Researcher: The target is a HAD family hydrolase from Pseudomonadaceae: MSIDTLIFDWDGTLADSIGHIVSTMQSAAVAVGLPVPSDEAVKGIIGLGLPEAAAVLFPQRPDLAVPVVDAYRDIYLSDDQQAVPLFAGVRQALDDWREQGYLLAVATGKGRRGLSRVLGQHDLLDYFDATRCADETVSKPDPAMLHQILRELGRGSGAAVMVGDSSFDIQMAHNAGMRAVAVSYGAQSRDQLERLTPVACMDRFVELAPWLSGQRADSRGIGLERV

The starting minibinder is: MSLFEKFKKFFEENYEESKDLVRELIKEILEEEGVELSEEQEEELTEEAMQRLNTVLTVAENPEDYGIDKENVEDSFFALIYLIAMMGIKEFK

Here is the predicted structure of the unmutated complex.
Amino acid sequence: MSIDTLIFDWDGTLADSIGHIVSTMQSAAVAVGLPVPSDEAVKGIIGLGLPEAAAVLFPQRPDLAVPVVDAYRDIYLSDDQQAVPLFAGVRQALDDWREQGYLLAVATGKGRRGLSRVLGQHDLLDYFDATRCADETVSKPDPAMLHQILRELGRGSGAAVMVGDSSFDIQMAHNAGMRAVAVSYGAQSRDQLERLTPVACMDRFVELAPWLSGQRADSRGIGLERV
Amino acid sequence: MSLFEKFKKFFEENYEESKDLVRELIKEILEEEGVELSEEQEEELTEEAMQRLNTVLTVAENPEDYGIDKENVEDSFFALIYLIAMMGIKEFK
Repeated sequence: MSIDTLIFDWDGTLADSIGHIVSTMQSAAVAVGLPVPSDEAVKGIIGLGLPEAAAVLFPQRPDLAVPVVDAYRDIYLSDDQQAVPLFAGVRQALDDWREQGYLLAVATGKGRRGLSRVLGQHDLLDYFDATRCADETVSKPDPAMLHQILRELGRGSGAAVMVGDSSFDIQMAHNAGMRAVAVSYGAQSRDQLERLTPVACMDRFVELAPWLSGQRADSRGIGLERV
Repeated sequence: MSLFEKFKKFFEENYEESKDLVRELIKEILEEEGVELSEEQEEELTEEAMQRLNTVLTVAENPEDYGIDKENVEDSFFALIYLIAMMGIKEFK
């Protein structure tokens, strides 16, 4: 089945934002008087919806779960003078794929306000063919985001690939009957990602284009040489 | 076998029975807070809790992969149900 649709996570996949998310959650914990979680603990929940993340990070103080969610949102949406960059090669690859006729979409654990802000910072606000956020639907690893994107685009899961940096992305794709490509430069390590058997794992974003070109060639050539 | 172990096992194997348990826990939390919601509002919270608990169960399968102690995972089930109930109280009054 040839691939014609690419669906991406944002944070840790397209945007080099993991450090910012970690510091924002740690600041939220300080603001409400919670123990500050480690970098590793926060990285482990990147990709989840904010309520799930709070429940996982702060299970001993459920009384502060709503306060910490509110604090995180306030800190994240406050006047941030620093735009988080995209990973090297991301914008060029997206432009190239769009010119080649791929449909491009985003499936993110980020809320809609947060996604709209970061897309605006990169002049991508109307760029993607579809986007879905955790606050609009069911959080990863539930496949609802992907089903909604595919329905909007009029595409089947067999012609789409989910690209993400967390086990939540890979599991969500598999729950939707979709192939997943992992990237190891974001929230989770290659070892963690490979346990969920993605069809490929990229150490740098720029490796995705050659891999994708190889998939299209294989699909077209399969019937000519096998016998 | 503890209530946590019974809940986790039922949730993993029996969606409808797990939903009944979550509904009961939400009712207990609302009663403890002195809040009465409509049957429709309680069902909406129960449905939301079930969806979000599936996410936490994914983490529970391999908690070390996320830097999370096994003990914290069990508490996360109840923290999430509590959080959903409290958000419902705040939203629905």

Modeller: All the structures and binding effects we discuss are computed, not measured.

Researcher: I'm tempted to drop Q51->N. Would that mean missing a better binder?

Modeller: Yes, keep it; it is predicted to bind better. In the binder's third helix, either residue rests against target V138, but asparagine adds a backbone-to-backbone hydrogen bond with target S139. The shorter side chain may let the chains approach more closely. This mutant becomes the baseline.

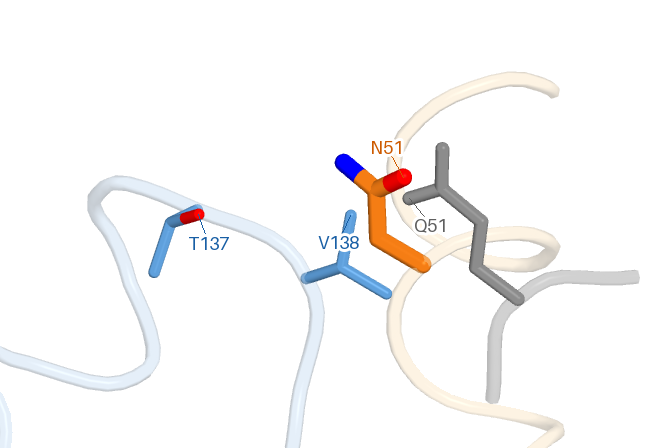
Q51->N beside target T137 and V138, with the old side chain gray, the new one orange and target residues blue. The close-ups each come from a single predicted structure, whose polar contacts are dashed; the text goes by what most predictions agree on, which may be fewer bonds.

Researcher: Say what T58->I/I68->E/D75->I/M86->R does to the interaction.

Modeller: It greatly loosens the predicted interaction. The original residues meet target P141, F168, V56 and P59, and graze V66. The mutant has no reliable docking arrangement, so contacts cannot single out a cause.

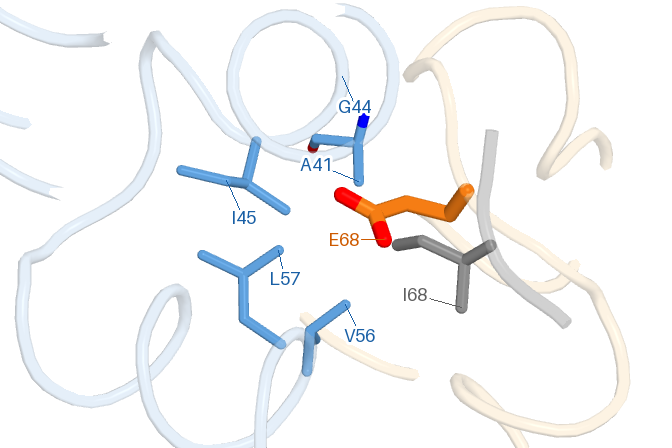
I68->E, overlaid on the baseline pose, near target G44, I45 and V56.

Researcher: Could you tell me whether R52->Q improves affinity?

Modeller: No, predicted affinity drops sharply. Binder R52, in helix 3, lies against target P51 and E52 and forms a salt bridge with the latter. With glutamine, the binder cannot be placed confidently, suggesting that arginine's charge, reach or both matter.

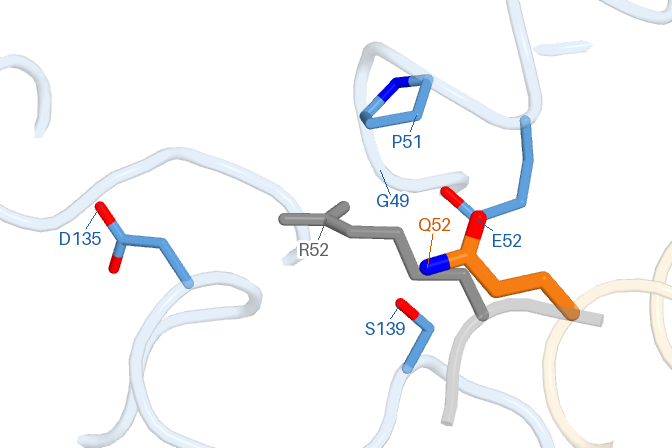
R52->Q near target P51 and E52.

Researcher: What does N54->D/D65->L do to the strength of the complex?

Modeller: It weakens the modelled complex. Binder D54 puts a negative charge near target D142. In the binder's loop, L65 touches target R195 and L196 but gives up a salt bridge to R195 and a backbone hydrogen bond to Q192. The bond to target S139 also disappears. Repulsion is plausible, though not isolated.

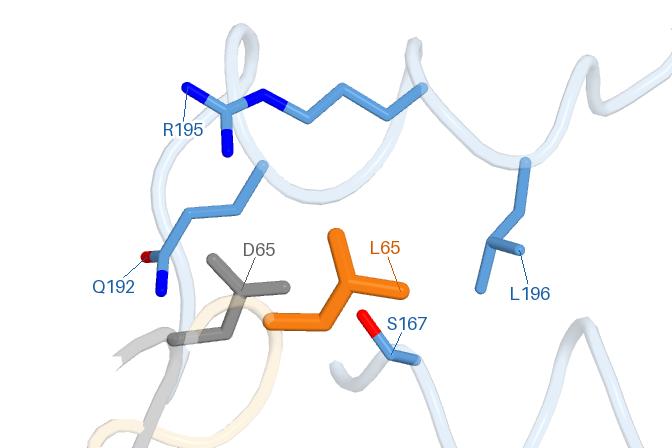
D65->L near target Q192, R195 and L196.

Researcher: Would skipping N51->Q/D65->E/M87->F mean missing a better binder?

Modeller: No, drop it; predicted binding declines steeply. Restoring binder Q51 loses the bond to target S139, while E65 keeps the bridge to target R195 but loses the bond to Q192. In helix 4, binder position 87 shifts from target P51 to V66 and V69. The reversal at 51 probably explains part of the decline.

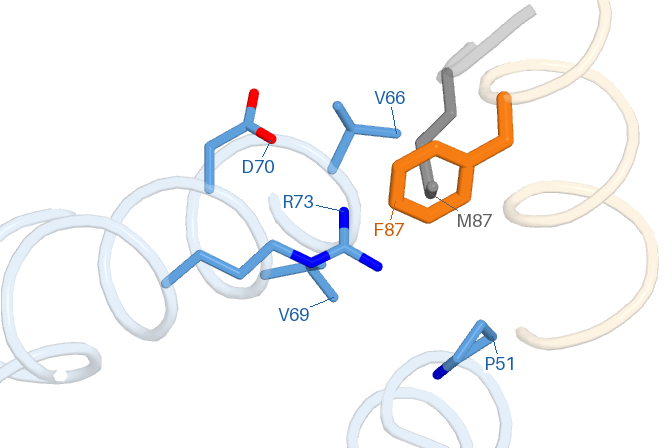
M87->F near target P51, V66 and V69.

Researcher: Say how R52->K/G67->T/Y82->L/I84->D affects the interaction.

Modeller: It loosens it in the prediction. Binder K52 stays positive yet loses the bridge to target E52, and D84 finds no stable partner where isoleucine grazed target P51. Binder T67 gains contact with target Q192, and L82 still meets target P62. Lysine may be too short, but the other substitutions could contribute.

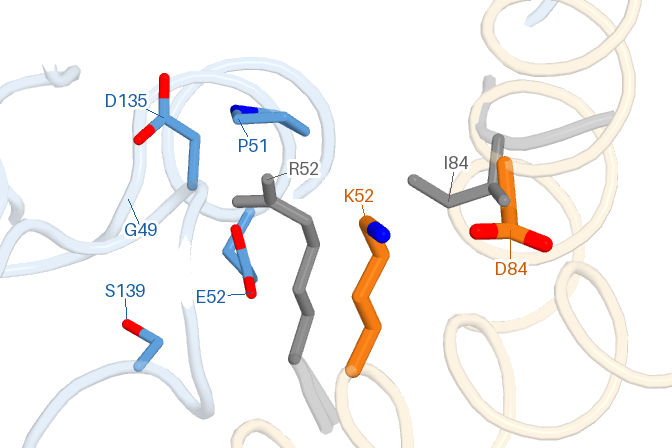
R52->K and I84->D with target P51 and E52.

Researcher: Does D65->S improve affinity?

Modeller: No, predicted affinity is steady, and the baseline keeps D65. Serine preserves the backbone hydrogen bond to target Q192 without the salt bridge to R195, so that bridge appears dispensable.

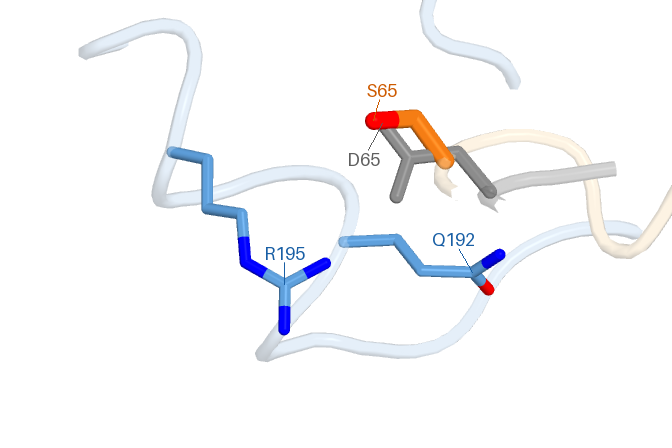
D65->S beside target Q192 and R195.

Researcher: What does Y66->R/N72->A/F78->Y do to the complex?

Modeller: It is predicted to weaken it. Binder R66 retains tyrosine's contacts with target S167 and F168, but not G44. In helix 4, A72 loses a hydrogen bond to target Q60, and Y78 loses steady contact with target P62. Any of these losses could matter.

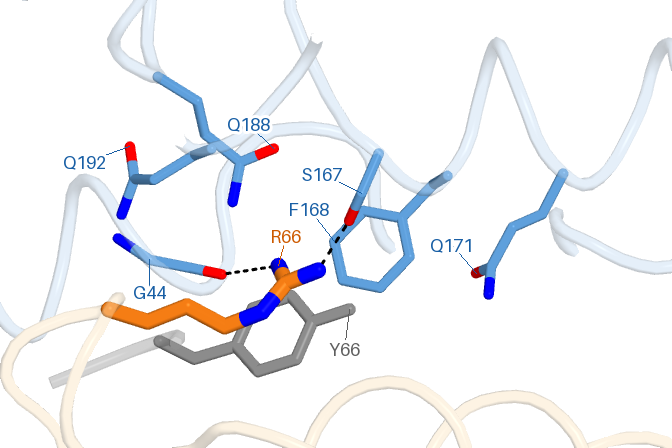
Y66->R near target G44, S167 and F168.

Researcher: I'm tempted to drop N51->T. Would I miss a better binder?

Modeller: No, drop it; predicted binding declines. Threonine still touches target V138, but the bond to S139 goes, as does binder T55's bond to the backbone of target K140. Asparagine seems to position this stretch better than either glutamine or the branched threonine.

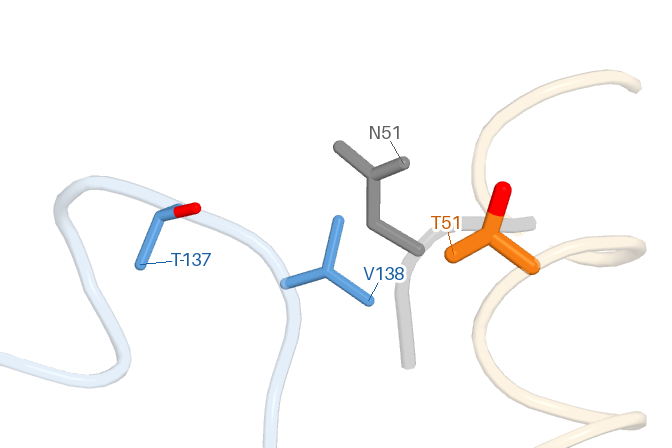
N51->T beside target T137 and V138.

Researcher: Say what Y66->F does to the interaction.

Modeller: Nothing notable; the modelled interaction holds, and Y66 stays. Phenylalanine keeps the loop against target G44 and F168 without the hydrogen bond to S167, suggesting that the hydroxyl adds little.

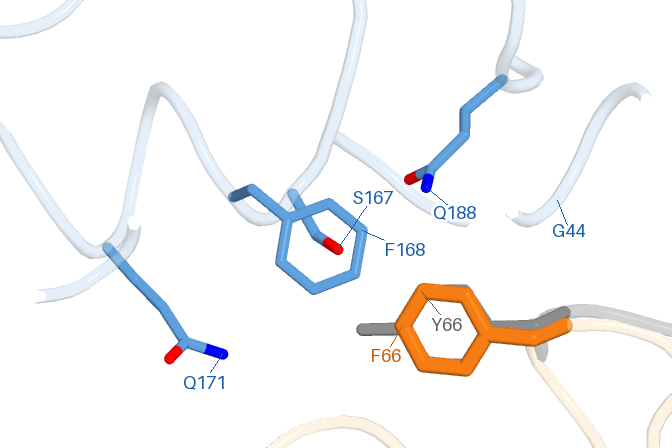
Y66->F near target G44, S167 and F168.

Researcher: Could you tell me whether Y66->V improves affinity?

Modeller: No, predicted affinity falls sharply, and no dependable pose emerges. Valine probably cannot span target G44 and F168 as either aromatic ring does.

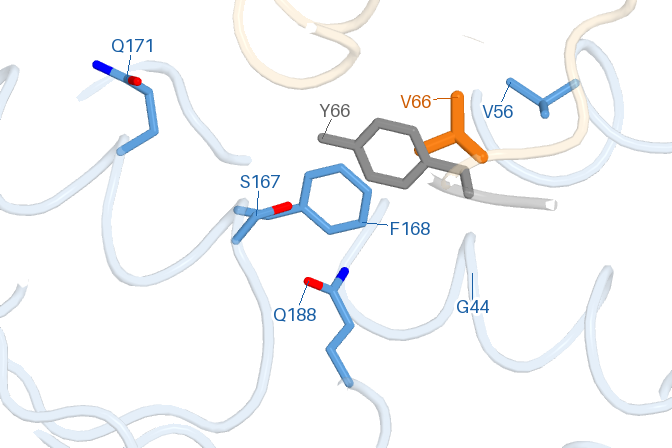
Y66->V with target G44, S167 and F168.

Researcher: What does I68->Q/L83->F do to the strength of the complex?

Modeller: It strengthens the predicted complex, and both substitutions join the baseline. Binder loop residue Q68 keeps contact with target V56 and adds a hydrogen bond to the backbone of A41. In helix 4, F83 meets target P51, A65, V66 and V69, as leucine does, perhaps filling that nonpolar patch more fully. Neither substitution can take sole credit.

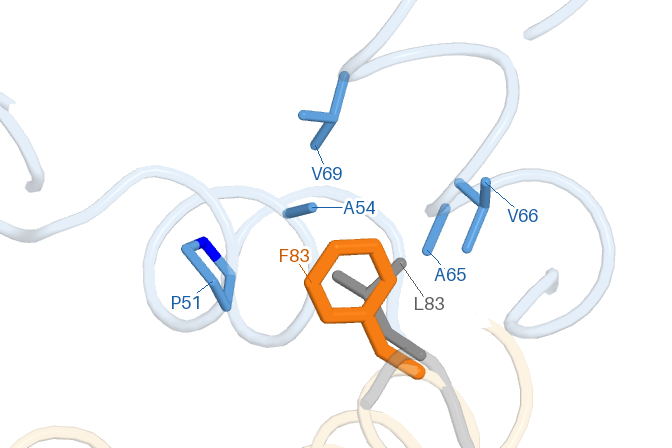
L83->F among target P51, A65, V66 and V69.

Researcher: Would leaving out R52->M/N54->D/Q68->L/L80->H cost me a better binder?

Modeller: No, predicted binding is far worse. Binder M52 loses the bridge to target E52, D54 has no stable contact, and L68 loses the bond to target A41. Binder positions 52 and 80 both let go of target P51. Losing arginine is a likely contributor, given R52->Q.

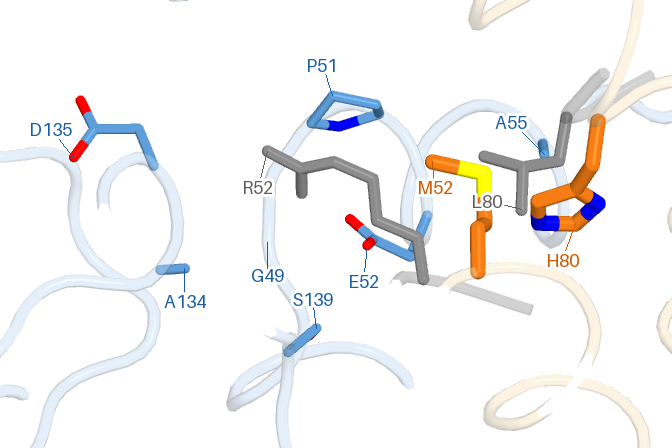
R52->M and L80->H near target P51, E52 and A55.

Researcher: Say what F10->L/T58->F/K90->R does to the interaction.

Modeller: It tightens the predicted interaction, giving a new baseline. In helix 3, binder T58 meets only target F168, whereas F58 also reaches P141, S167 and Q171. Binder R90 preserves lysine's bridge to target D70, and position 10, in helix 1, has no steady target contact either way. The ring's broader coverage is a plausible cause, though it is not tested alone.

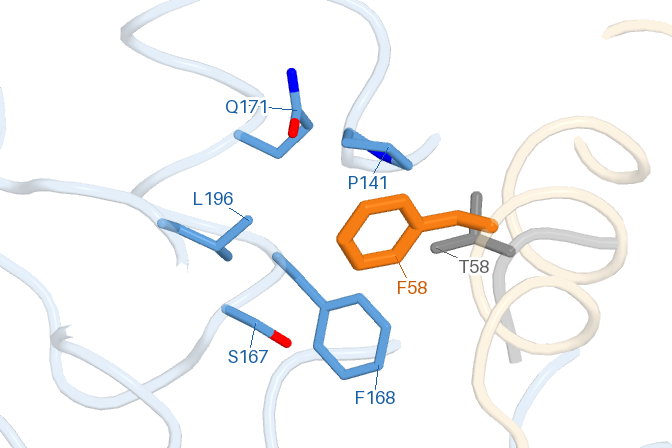
T58->F among target P141, S167, F168 and Q171.

Researcher: Does D65->T/N72->M/D75->L/L80->I improve affinity?

Modeller: No, expected affinity is steady, so the baseline stands. Binder T65 loses the bridge to target R195, M72 trades a hydrogen bond with target Q60 for packing, L75 stays on target P59, and I80 loses target E52. Gains elsewhere, such as binder T55 meeting target P141, may compensate.

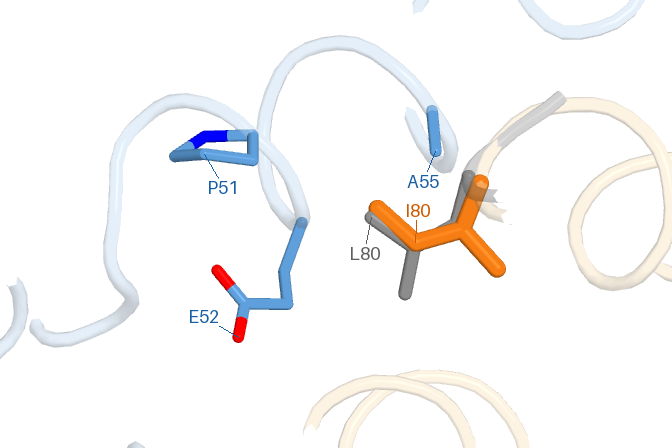
L80->I near target P51, E52 and A55.

Researcher: What does N54->V/Q68->L/N72->E/S76->A do to the complex?

Modeller: It strengthens it in the prediction, and all four are kept. Binder position 54 exchanges a hydrogen bond to the backbone of target D142 for packing against V138 and S139, which may suit valine's nonpolar side chain. Binder L68, E72 and A76 only skim the target, and hydrogen bonds to target Q60 and A55 disappear. The contacts do not fully explain the gain.

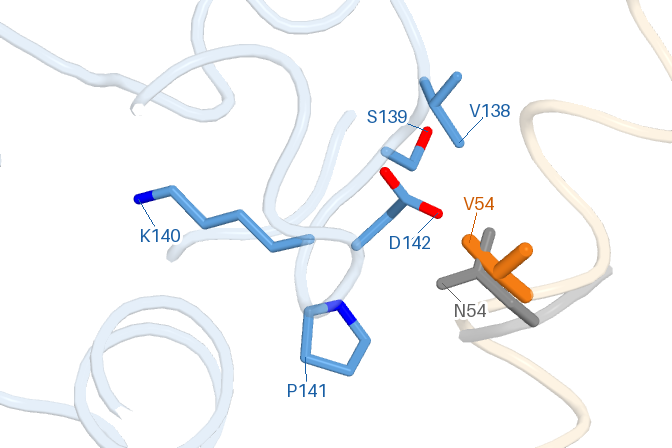
N54->V near target V138, S139 and D142.

Researcher: Which design is best overall?

Modeller: That mutant, carrying F10->L/Q51->N/N54->V/T58->F/I68->L/N72->E/S76->A/L83->F/K90->R. It is predicted to bind far better than the start, with a confidently modelled interface: MSLFEKFKKLFEENYEESKDLVRELIKEILEEEGVELSEEQEEELTEEAMNRLVTVLFVAENPEDYGLDKEEVEDAFFALIYFIAMMGIREFK

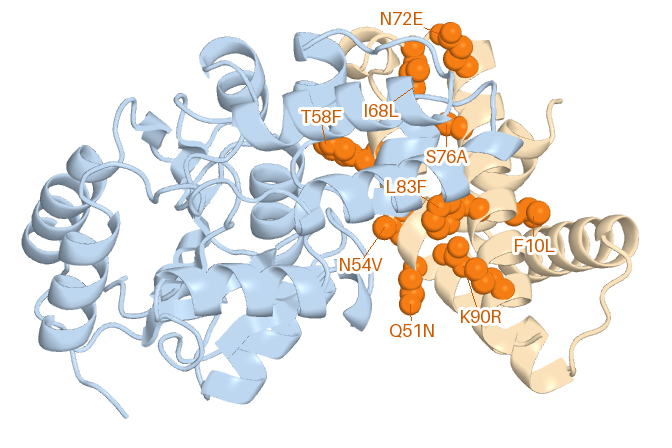
The final complex, with the target pale blue, the binder pale orange and side chains that differ from the start as orange spheres.

Researcher: What does this target want from a binder?

Modeller: The predictions most clearly favor three binder features: asparagine at 51, with its backbone bonded to target S139; arginine at 52, paired with target E52; and an aromatic ring at 66, against target G44 and F168.

With evidence only from combined substitutions, they also favor valine at 54 by target V138, phenylalanine at 58 by target P141 and F168, and phenylalanine at 83 on the patch around target V66. A positive residue at binder position 90 maintains the bridge to target D70, while position 65 tolerates losing its charge.

They argue against replacing binder R52, putting glutamine or threonine at 51, shrinking 66 to valine and, more tentatively, placing an acid at 54 near target D142.